# Reading a Designed Interface on a MipA/OmpV Family Protein

Let's start with the surface the binder covers. It is mostly exposed strands of the target, with some connecting loops. Greasy and aromatic side chains lie beside arginines, serines and asparagines, so a binder here has to satisfy both kinds of neighbour. The target is a MipA/OmpV family protein from Saccharospirillum, possibly one domain of it.

Target sequence: MLPAPSFQLDINGYRLQTRGPGFAADLVPSNRLSLGPVVRYSGGRSEDDLGEKGKGLPTVPASVETGLSVGSGIPWRVVGVPLPGVALAQLDVFTTLPGGHESPYATASGGWVTSVTDRWSLIGTLGASYYSAEYSDRFFSLDDATAQATGLEAYDADAGWQDLSLTLVSNLRWTPRWSLFTLVSVSRYQGDAARSPIIRQLDARNRYLGVLGVSYQWLGD

The binder is a small protein of three helices and one strand. Helices 1 and 2 lie across the target's strands, while the binder's strand pairs with a target strand through a ladder of backbone hydrogen bonds. Helix 3 sits at the edge.

Starting binder sequence: GINLADVLQFAFRQLDRVRDFLDDDDVDPDFKRELERILENFAFLTGGRYFLFLILIEVGDDGEPKIKTAFVVADPDESPDSVAQRIVDQLNAN

Folding the sequences together gives this model.
């Protein structure tokens, strides 16, 4: 996999930056609202992802997704709620580029950024994804031929709210220079995705990501 | 599976929103100090000179856990997005 270029430009309050092999823009010069296009890579489902459990099940080709992201944050105290930190909301809508099989979907997220102590801060978010019928069909449906070949049942996944996620990002500064970084993300398929014979065969209804890191920062920022 | 780069980029975007409130004249100065505290506690994600060693554990679509490591030394002028990409590049090379 080739490395992607990295840059960030700020022009009159508008922002353009790289995001891995893609990029994002913020077209609104506002402290409280972000809105702009996003282009990103989606890895699909490869044969490596399927593994031995998923032998014979359908793959999903990698694709480039384009979309729009809108989001806002507001400090709780600005709206009169006696809580620390900033409440967050975001809506993303994506589809694949023309020439591929279009698979639109949306993700709604809510979150909270706060300090717990002078040395410990958290970002917590919840997300829910609505998959189009096309997206659901690509990832979760199983046609008659494949069902017979694998001994599973044919299945037709439809549109719906089909994924929930929870992410927690934490950094604890136990000295002025040393920090412990933790990131935990858990996702769980719902609805038609959860009932898919593909997801059940893979035991993939719950997906997990954990990161533990140690950092050291030099004085002088 | 869950994509680490997407999760980190989402987190960076939220920290950018916090940073933007430091420029908002309508936000109380005492509250701005609280927001600065958040950014200080996430300083390695917001820039500066540091090193970071990570252990990543992920469970993908096949249900099997994978363990990967990454180590980066960030330059003072390097954006958080650049650091995140170097981490992802190391994890993808495994």
């Amino acid at each position: 996999m080739l490395p992607a270029p990295s840059f960030q430009l700020d022009i009159n309050g508008y922002r353009l930056q790289t995001r891995g092999p893609g990029f994002a823009a913020d077209l609104v010069p506002s402290n409280r609202l972000s809105l702009g296009p996003v282009v990103r890579y989606s890895g699909g489902r490869s044969e490596d992802d399927l593994g031995e459990k998923g032998k014979g099940l359908p793959t999903v080709p990698a694709s480039v997704e384009t979309g729009l992201s809108v989001g806002s944050g507001i400090p709780w105290r600005v709206v009169g709620v006696p809580l620390p930190g900033v409440a967050l909301a975001q809506l993303d809508v994506f589809t694949t580029l023309p020439g591929g099989h279009e698979s639109p979907y949306a993700t709604a997220s809510g979150g909270w950024v706060t300090s717990v102590t002078d040395r410990w801060s958290l970002i917590g978010t919840l997300g829910a994804s609505y998959y189009s019928a096309e997206y659901s069909d690509r990832f979760f449906s199983l046609d008659d031929a494949t069902a017979q070949a694998t001994g599973l049942e044919a299945y037709d996944a439809d549109a719906g709210w089909q994924d929930l996620s929870l992410t927690l990002v934490s950094n604890l500064r136990w000295t002025p220079r040393w920090s412990l970084f933790t990131l935990v993300s858990v996702s769980r398929y719902q609805g038609d995705a959860a009932r898919s014979p593909i997801i059940r065969q893979l035991d993939a209804r719950n997906r997990y990501l954990g990161v533990l890191g140690v950092s050291y920062q030099w004085l002088g920022d | 599976g869950i994509n680490l780069a997407d999760v980190l980029q989402f987190a960076f975007r939220q920290l950018d929103r916090v940073r933007d409130f430091l420029d908002d004249d309508d936000v109380d100065p005492d509250f701005k100090r609280e927001l600065e505290r958040i950014l200080e506690n996430f300083a390695f994600l917001t820039g500066g000179r540091y090193f970071l060693f990570l252990i990543l554990i992920e469970v993908g679509d096949d249900g099997e856990p994978k363990i990967k490591t990454a180590f980066v030394v960030a330059d003072p002028d390097e954006s958080p997005d650049s650091v995140a990409q170097r981490i992802v590049d190391q994890l993808n090379a495994n």

Every structure and every binding outcome discussed here is computed; none has been measured in a laboratory. Each variant is compared with the best design so far, which at first is the starting design.

## 1. R49K

The first edit is R49K, in the loop leading into the binder's strand. It is predicted to be tolerated, with no clear change, so the starting design remains the best so far.

Arg49 packs against the target's Trp218 and shares a backbone-to-backbone hydrogen bond with it. Lys49 keeps both contacts. The likely reason for the small effect is that lysine is also long and positively charged, and the backbone bond doesn't depend on the side chain.

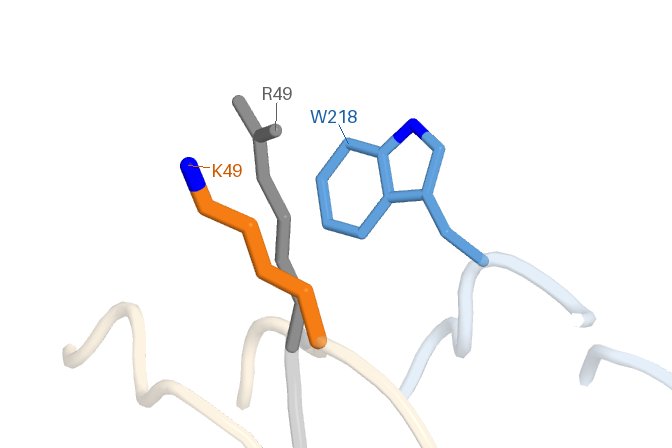
Close-up of R49K, with the old binder side chain in gray, the new one in orange and the target's Trp218 in blue. Throughout, dashed lines are the polar contacts of just the one model drawn; the discussion ignores those that don't recur across predictions.

## 2. I2A/D16N/F51L

This variant joins I2A in the loop before helix 1, D16N on helix 1 and F51L on the strand. In silico it performs about as well as the best design so far, which stays unchanged.

Ile2 lies against a patch of the target running from Ser185 to Ser187 and from Arg207 to Leu209; Ala2 makes only faint contact with Ser185 and Leu209. Residue 16 has little contact with the target either way. Leu51 keeps its backbone bond to Tyr216 and its packing on Trp218, but loses the packing on Trp178 and Tyr216. Those losses might be expected to cost something, and the contacts don't explain why the total holds steady. Nor can we tell whether one edit offsets another.

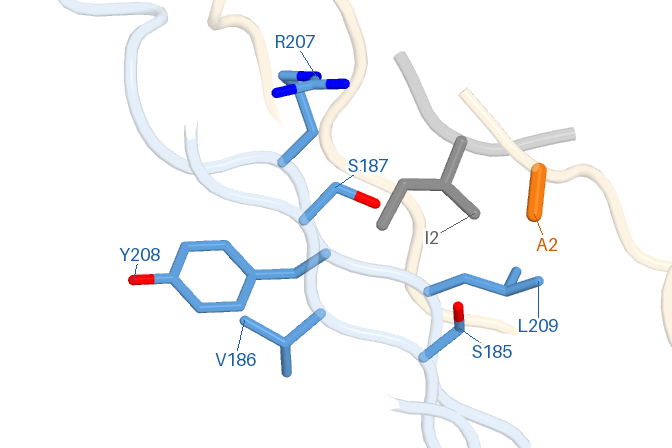
Close-up of I2A, with the target's Ser185, Val186, Ser187, Arg207, Tyr208 and Leu209.

## 3. R17D

Here a single edit, R17D, reverses a charge in the middle of helix 1. The variant underperforms in silico, and the best design so far is kept.

Arg17 hydrogen-bonds to the target's Ser34 and Gln90 and packs on Gly71. Asp17 has none of these contacts, only a slight touch on Leu88. Nearby, the binder's Gln14 also loses its hydrogen bond to Gln90. A plausible reading is that aspartate is too short to reach the polar partners that the long arginine engages.

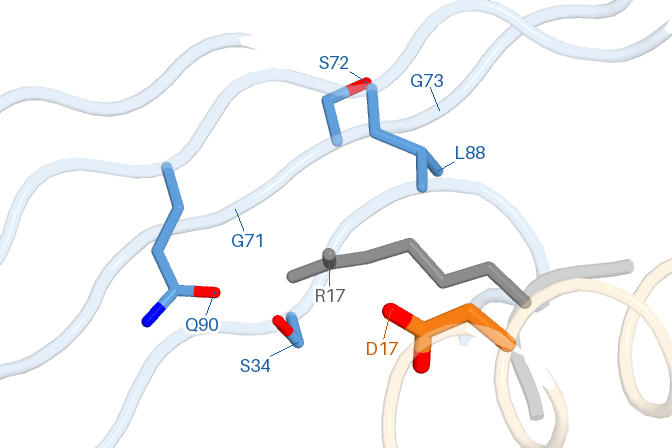
Close-up of R17D, with the target's Ser34, Gly71, Ser72, Gly73, Leu88 and Gln90.

## 4. D20Q/N41W/F53T

Three edits arrive together: D20Q on helix 1, N41W on helix 2 and F53T on the strand. The combination is predicted to be strongly damaging, and it is not carried forward.

Gln20 still packs on the target's Asn31, and Thr53 keeps its backbone bond to Val214. The visible upheaval is at position 41. Asn41 hydrogen-bonds through its side chain to Ser121, Arg173 and the backbone of Asp118, and packs on Arg119, Trp120 and Ser121. Trp41 keeps only the packing on Ser121 and a bond from its own backbone to Asn171. Trading a small polar side chain for a bulky, mostly greasy one may be the main cost, but this variant can't separate it from the other two edits.

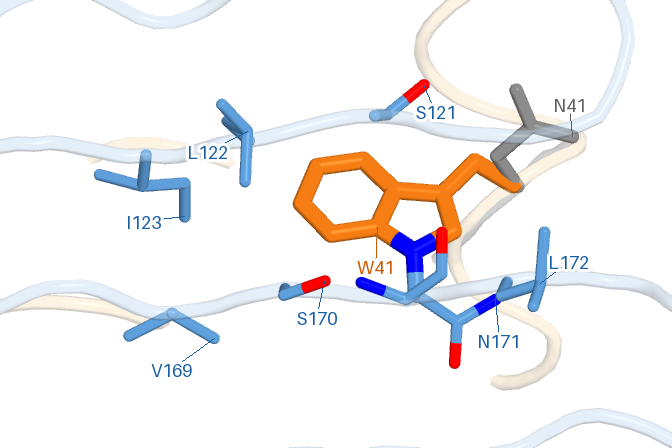
Close-up of N41W, with the target's Ser121, Leu122, Ile123, Val169, Ser170, Asn171 and Leu172.

## 5. A11I/F21L/G60D

This variant combines A11I and F21L, both on helix 1, with G60D at the end of the strand. It outperforms the best design so far in silico and takes its place.

Ala11 only grazes the target's Ile123 and Val169, whereas Ile11 packs on both. Leu21 sits on Pro75 and Val86, while Phe21 lies against Arg32, Gly73 and Pro75. Asp60 adds faint contact with Asp203 and Asn206. Away from the edits, the binder's Asp81 gains hydrogen bonds to Thr18 and the backbone of Gly20, but Glu34 loses its salt bridge with Arg77. The larger greasy side chain at 11 offers a sensible partial explanation, since its neighbours are greasy too, yet the predicted gain belongs to the trio.

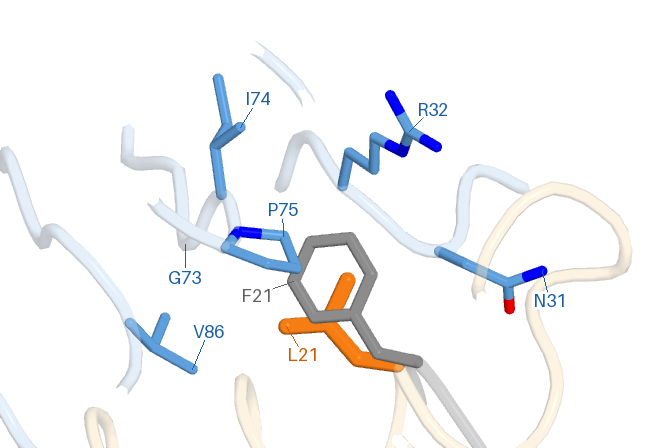
Close-up of F21L, with the target's Asn31, Arg32, Gly73, Ile74, Pro75 and Val86.

## 6. V59A

Working from that improved design, V59A trims a side chain near the end of the strand. The edit is expected to enhance affinity, and the variant becomes the best design so far.

Ala59 keeps what Val59 has: a backbone-to-backbone hydrogen bond with the target's Tyr208, and packing on the same residue. The new contacts appear next door, where Asp60 packs on Ala204 and Asp61 hydrogen-bonds to the backbone of Asn206. Perhaps the smaller side chain lets this end of the strand settle closer to the target, though the contacts at 59 itself don't show why it helps.

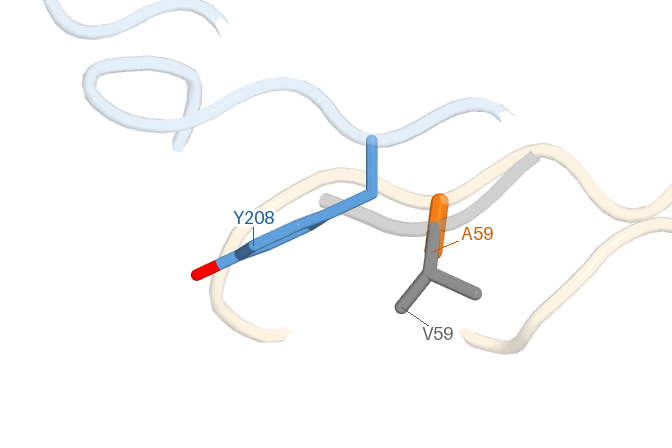
Close-up of V59A, with the target's Tyr208.

## 7. F10H

F10H swaps one aromatic ring for a more polar one on helix 1. The prediction shows no meaningful change, and the best design so far stays put.

Phe10 packs on the target's Gln90, Ser109 and Thr125. His10 keeps Thr125, adds a hydrogen bond to it, and loses the other two. The binder's Arg17 also shifts, giving up its bonds to Ser34 and the backbone of Gly71. With mostly polar neighbours, histidine's new bond may make up for the lost packing.

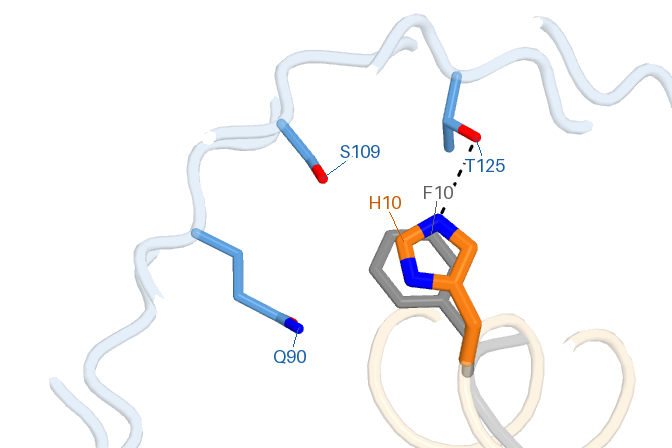
Close-up of F10H, with the target's Gln90, Ser109 and Thr125.

## 8. F31W

At the start of helix 2, F31W replaces an aromatic side chain with a larger one. The computed result is level with the best design so far, which is retained.

Phe31 packs on the target's Pro75, Arg77, Gly85 and Val86, and Trp31 packs on the same four. Both are broad and aromatic, so it is reasonable to infer that they do much the same job here. The extra size wins no new partner.

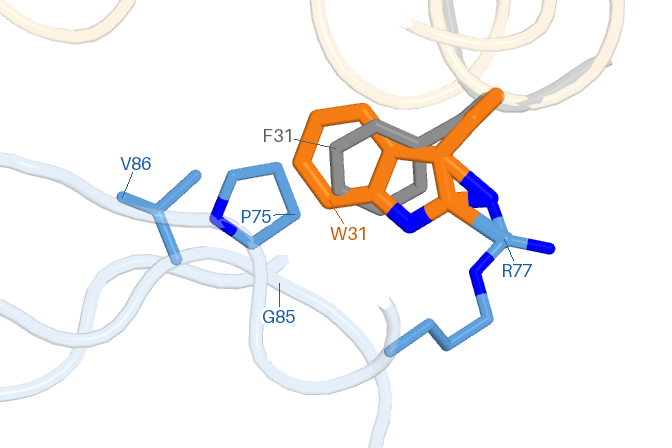
Close-up of F31W, with the target's Pro75, Arg77, Gly85 and Val86.

## 9. Y50K/F51L/S82D

Y50K and F51L are neighbours on the strand, and S82D is on helix 3. Together they are expected to reduce affinity, so the variant is set aside.

Lys50 still packs on the target's Gln217, as Tyr50 does. Leu51 again keeps Trp218 and the backbone bond to Tyr216 while losing the packing on Trp178 and Tyr216. Asp82 gains a hydrogen bond to Ser6. Next to it, Asp81 exchanges its bonds to Thr18 and Gly20 for a salt bridge with Arg19. The smaller, non-aromatic side chain at 51 may contribute to the decline, but F51L has also appeared in a variant that held level, so the cause remains open.

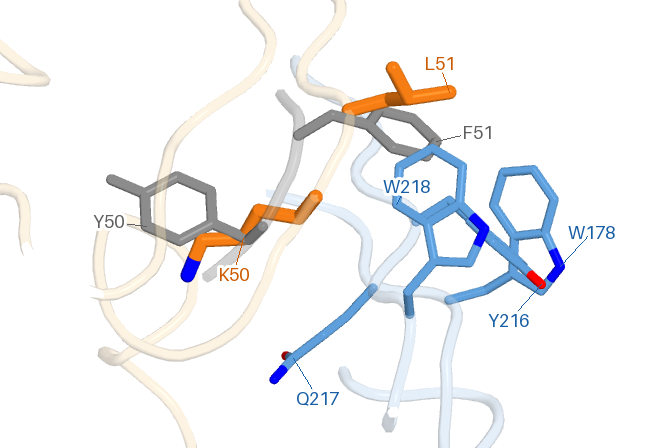
Close-up of F51L and Y50K, with the target's Trp178, Tyr216, Gln217 and Trp218.

## 10. V7A

V7A shortens a greasy side chain on helix 1. It is predicted to be tolerated, and the best design so far does not change.

Val7 packs on the target's Leu183; Ala7 hardly reaches it. Leu4 and Phe10 lose some contacts as well, while Phe44 gains packing on Ser215 and Asp81 gains a hydrogen bond to Ser6. Since Val7 has just one packing partner, there may be little to lose.

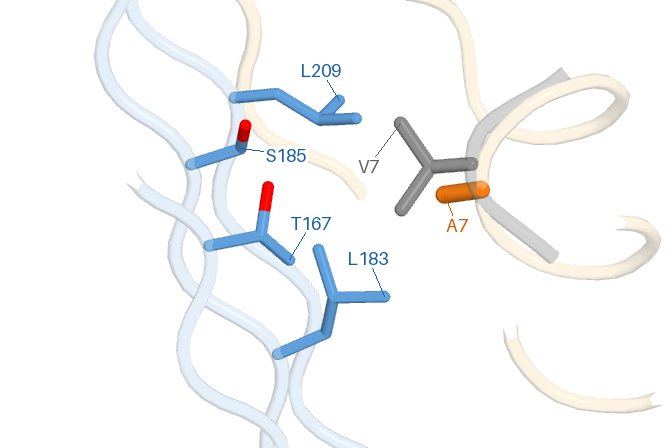
Close-up of V7A, with the target's Thr167, Leu183, Ser185 and Leu209.

## 11. Q14F/L21F/A59V

This variant sets Q14F beside two reversions to the starting residues, L21F and A59V. The prediction is severe: it falls far below the best design so far and is dropped.

Gln14 packs on the target's Leu88 and hydrogen-bonds to Gln90. Phe14 spreads over Leu88, Gly110, Gly111 and Thr125, but cannot keep that bond. Phe21 regains Gly73 and gives up Pro75, and Val59 holds the same contacts as Ala59. Arg17 loses its hold on Gly71 and Ser72. Losing a polar side chain at 14 may be part of the trouble, but the three edits can't be separated.

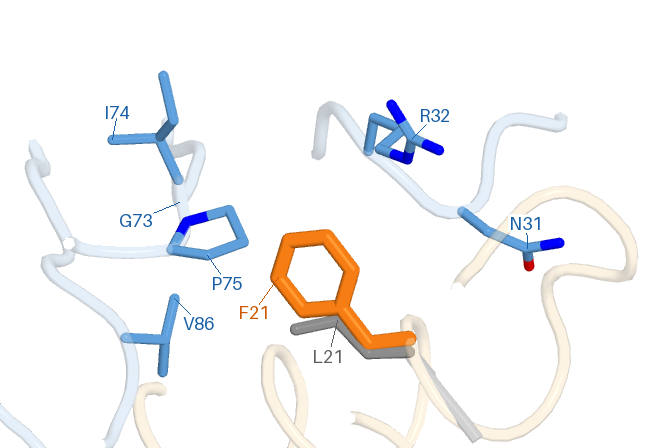
Close-up of L21F, with the target's Asn31, Arg32, Gly73, Ile74, Pro75 and Val86.

## 12. I55G

I55G removes a whole side chain from the middle of the strand. The variant underperforms in silico, and the best design so far is kept.

Gly55 preserves the backbone-to-backbone hydrogen bond with the target's Leu212, the only contact listed for Ile55. The interface contacts therefore don't account for the decline. One possibility is that glycine, with no side chain, leaves the binder's own strand less well supported.

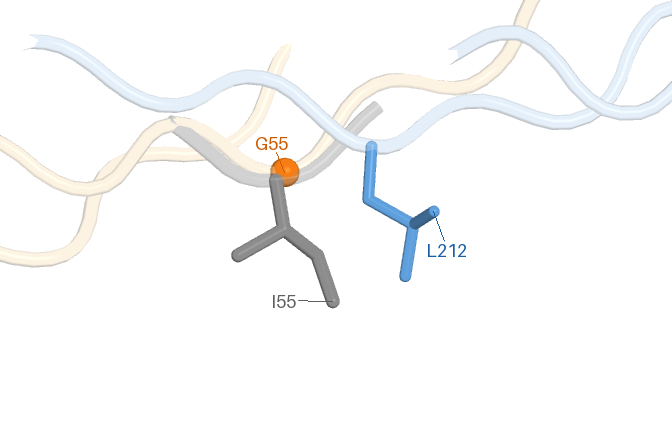
Close-up of I55G, with the target's Leu212.

## 13. D20Q

D20Q now stands alone, near the end of helix 1. It is predicted to be neutral, leaving the best design so far in place.

In this design Asp20 forms a salt bridge with the target's Arg15 and packs on Asn31. Gln20 keeps the packing but, being uncharged, loses the salt bridge. The prediction gives that charge pair little weight, perhaps because the contact with Asn31 survives.

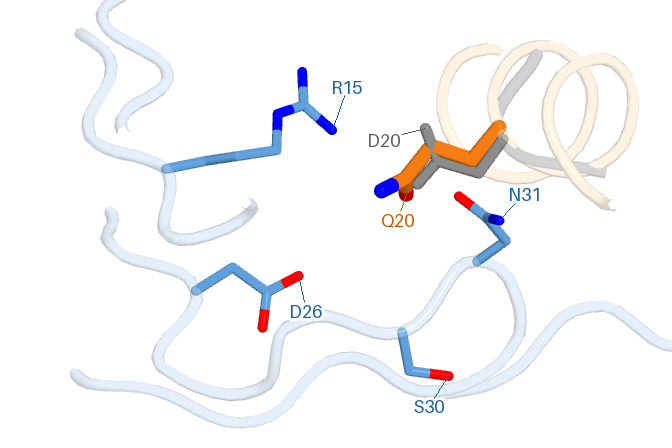
Close-up of D20Q, with the target's Arg15, Asp26, Ser30 and Asn31.

## 14. F31D

F31D returns to the start of helix 2 with a very different side chain, small and negative. Even so, it comes out about equal in silico, and nothing is carried forward.

Phe31 packs on the target's Pro75, Arg77, Gly85 and Val86. Asp31 keeps only Arg77, now with a salt bridge. Around it, the binder's Asp26 pairs with Arg32 and Val27 packs on Pro75. The new charge attraction plausibly offsets the lost greasy packing.

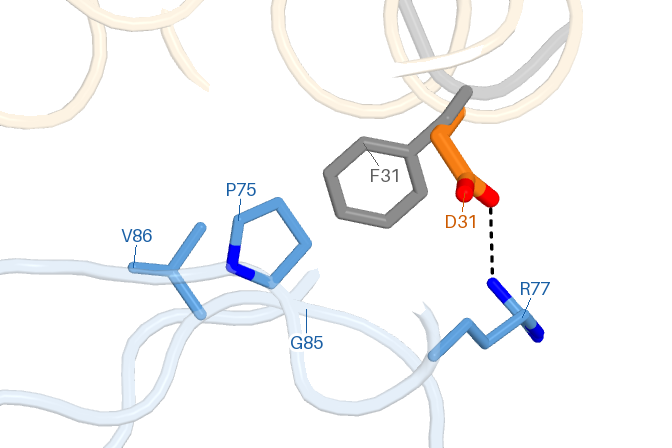
Close-up of F31D, with the target's Pro75, Arg77, Gly85 and Val86.

## 15. N41F

N41F tests helix 2's asparagine position by itself. The edit is predicted to be damaging, and the best design so far stands.

Phe41 still packs on the target's Asp118, Arg119, Trp120, Ser121 and Arg173, and its backbone still bonds to Asn171. What disappears is every side-chain hydrogen bond: to Ser121, to Arg173 and to the backbone of Asp118. Because the packing survives, the likeliest cost is the loss of polar partners that phenylalanine cannot satisfy.

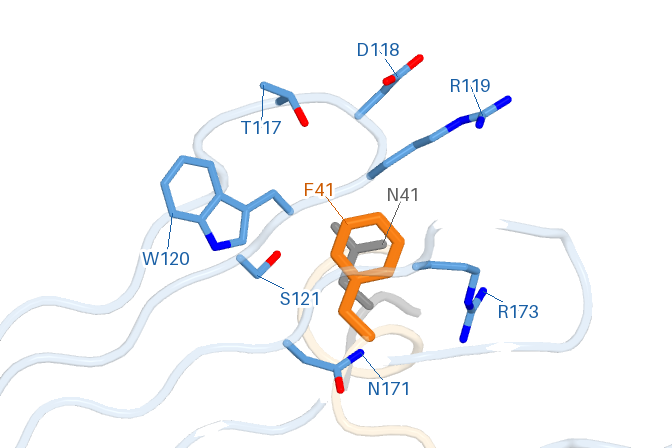
Close-up of N41F, with the target's Thr117, Asp118, Arg119, Trp120, Ser121, Asn171 and Arg173.

## The design that stands at the end

The overall best is the V59A variant, which also carries A11I, F21L and G60D. It is predicted to be advantageous over the starting design.

Final binder sequence: GINLADVLQFIFRQLDRVRDLLDDDDVDPDFKRELERILENFAFLTGGRYFLFLILIEADDDGEPKIKTAFVVADPDESPDSVAQRIVDQLNAN

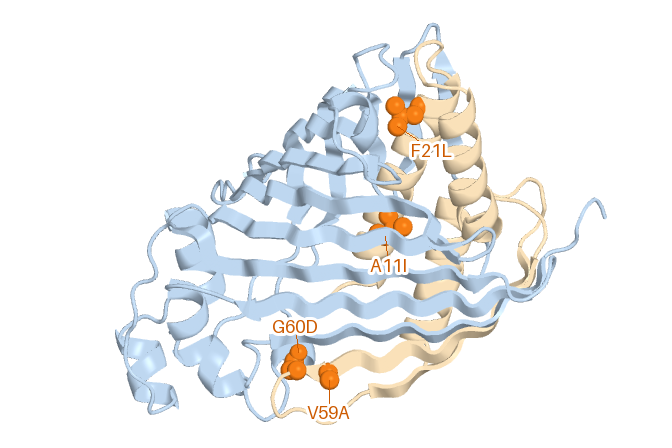
The whole final complex, with the target in pale blue, the binder in pale orange and the side chains that differ from the start as orange spheres.

## What this target wants from a binder

The predictions favor polar side chains where the target offers polar partners. Position 41 is the clearest case: asparagine bonds to Ser121, Arg173 and the backbone of Asp118, and phenylalanine alone in its place is damaging. Tryptophan there belongs to a variant that fares far worse. At 17, a long, positive arginine is favored over aspartate. Glutamine at 14 looks worth keeping, though its replacement was only seen alongside other edits.

Along the strand, backbone pairing with the target is necessary to this binding mode but doesn't guarantee a good score for every side chain. Alanine is favored over valine at 59, and isoleucine over glycine at 55. Phenylalanine at 51 is a cautious choice, since leucine gave mixed results and always in company. Isoleucine at 11 and leucine at 21 suit their greasy neighbours, but their benefit is known only as part of a group.

Other positions are forgiving. Position 31 accepts phenylalanine, tryptophan or aspartate; 10 accepts phenylalanine or histidine; 7, valine or alanine; 20, aspartate or glutamine; and 49, arginine or lysine. What to avoid, then, is burying the target's polar groups under side chains that cannot bond to them, reversing the charge at 17, and stripping the middle of the strand down to glycine.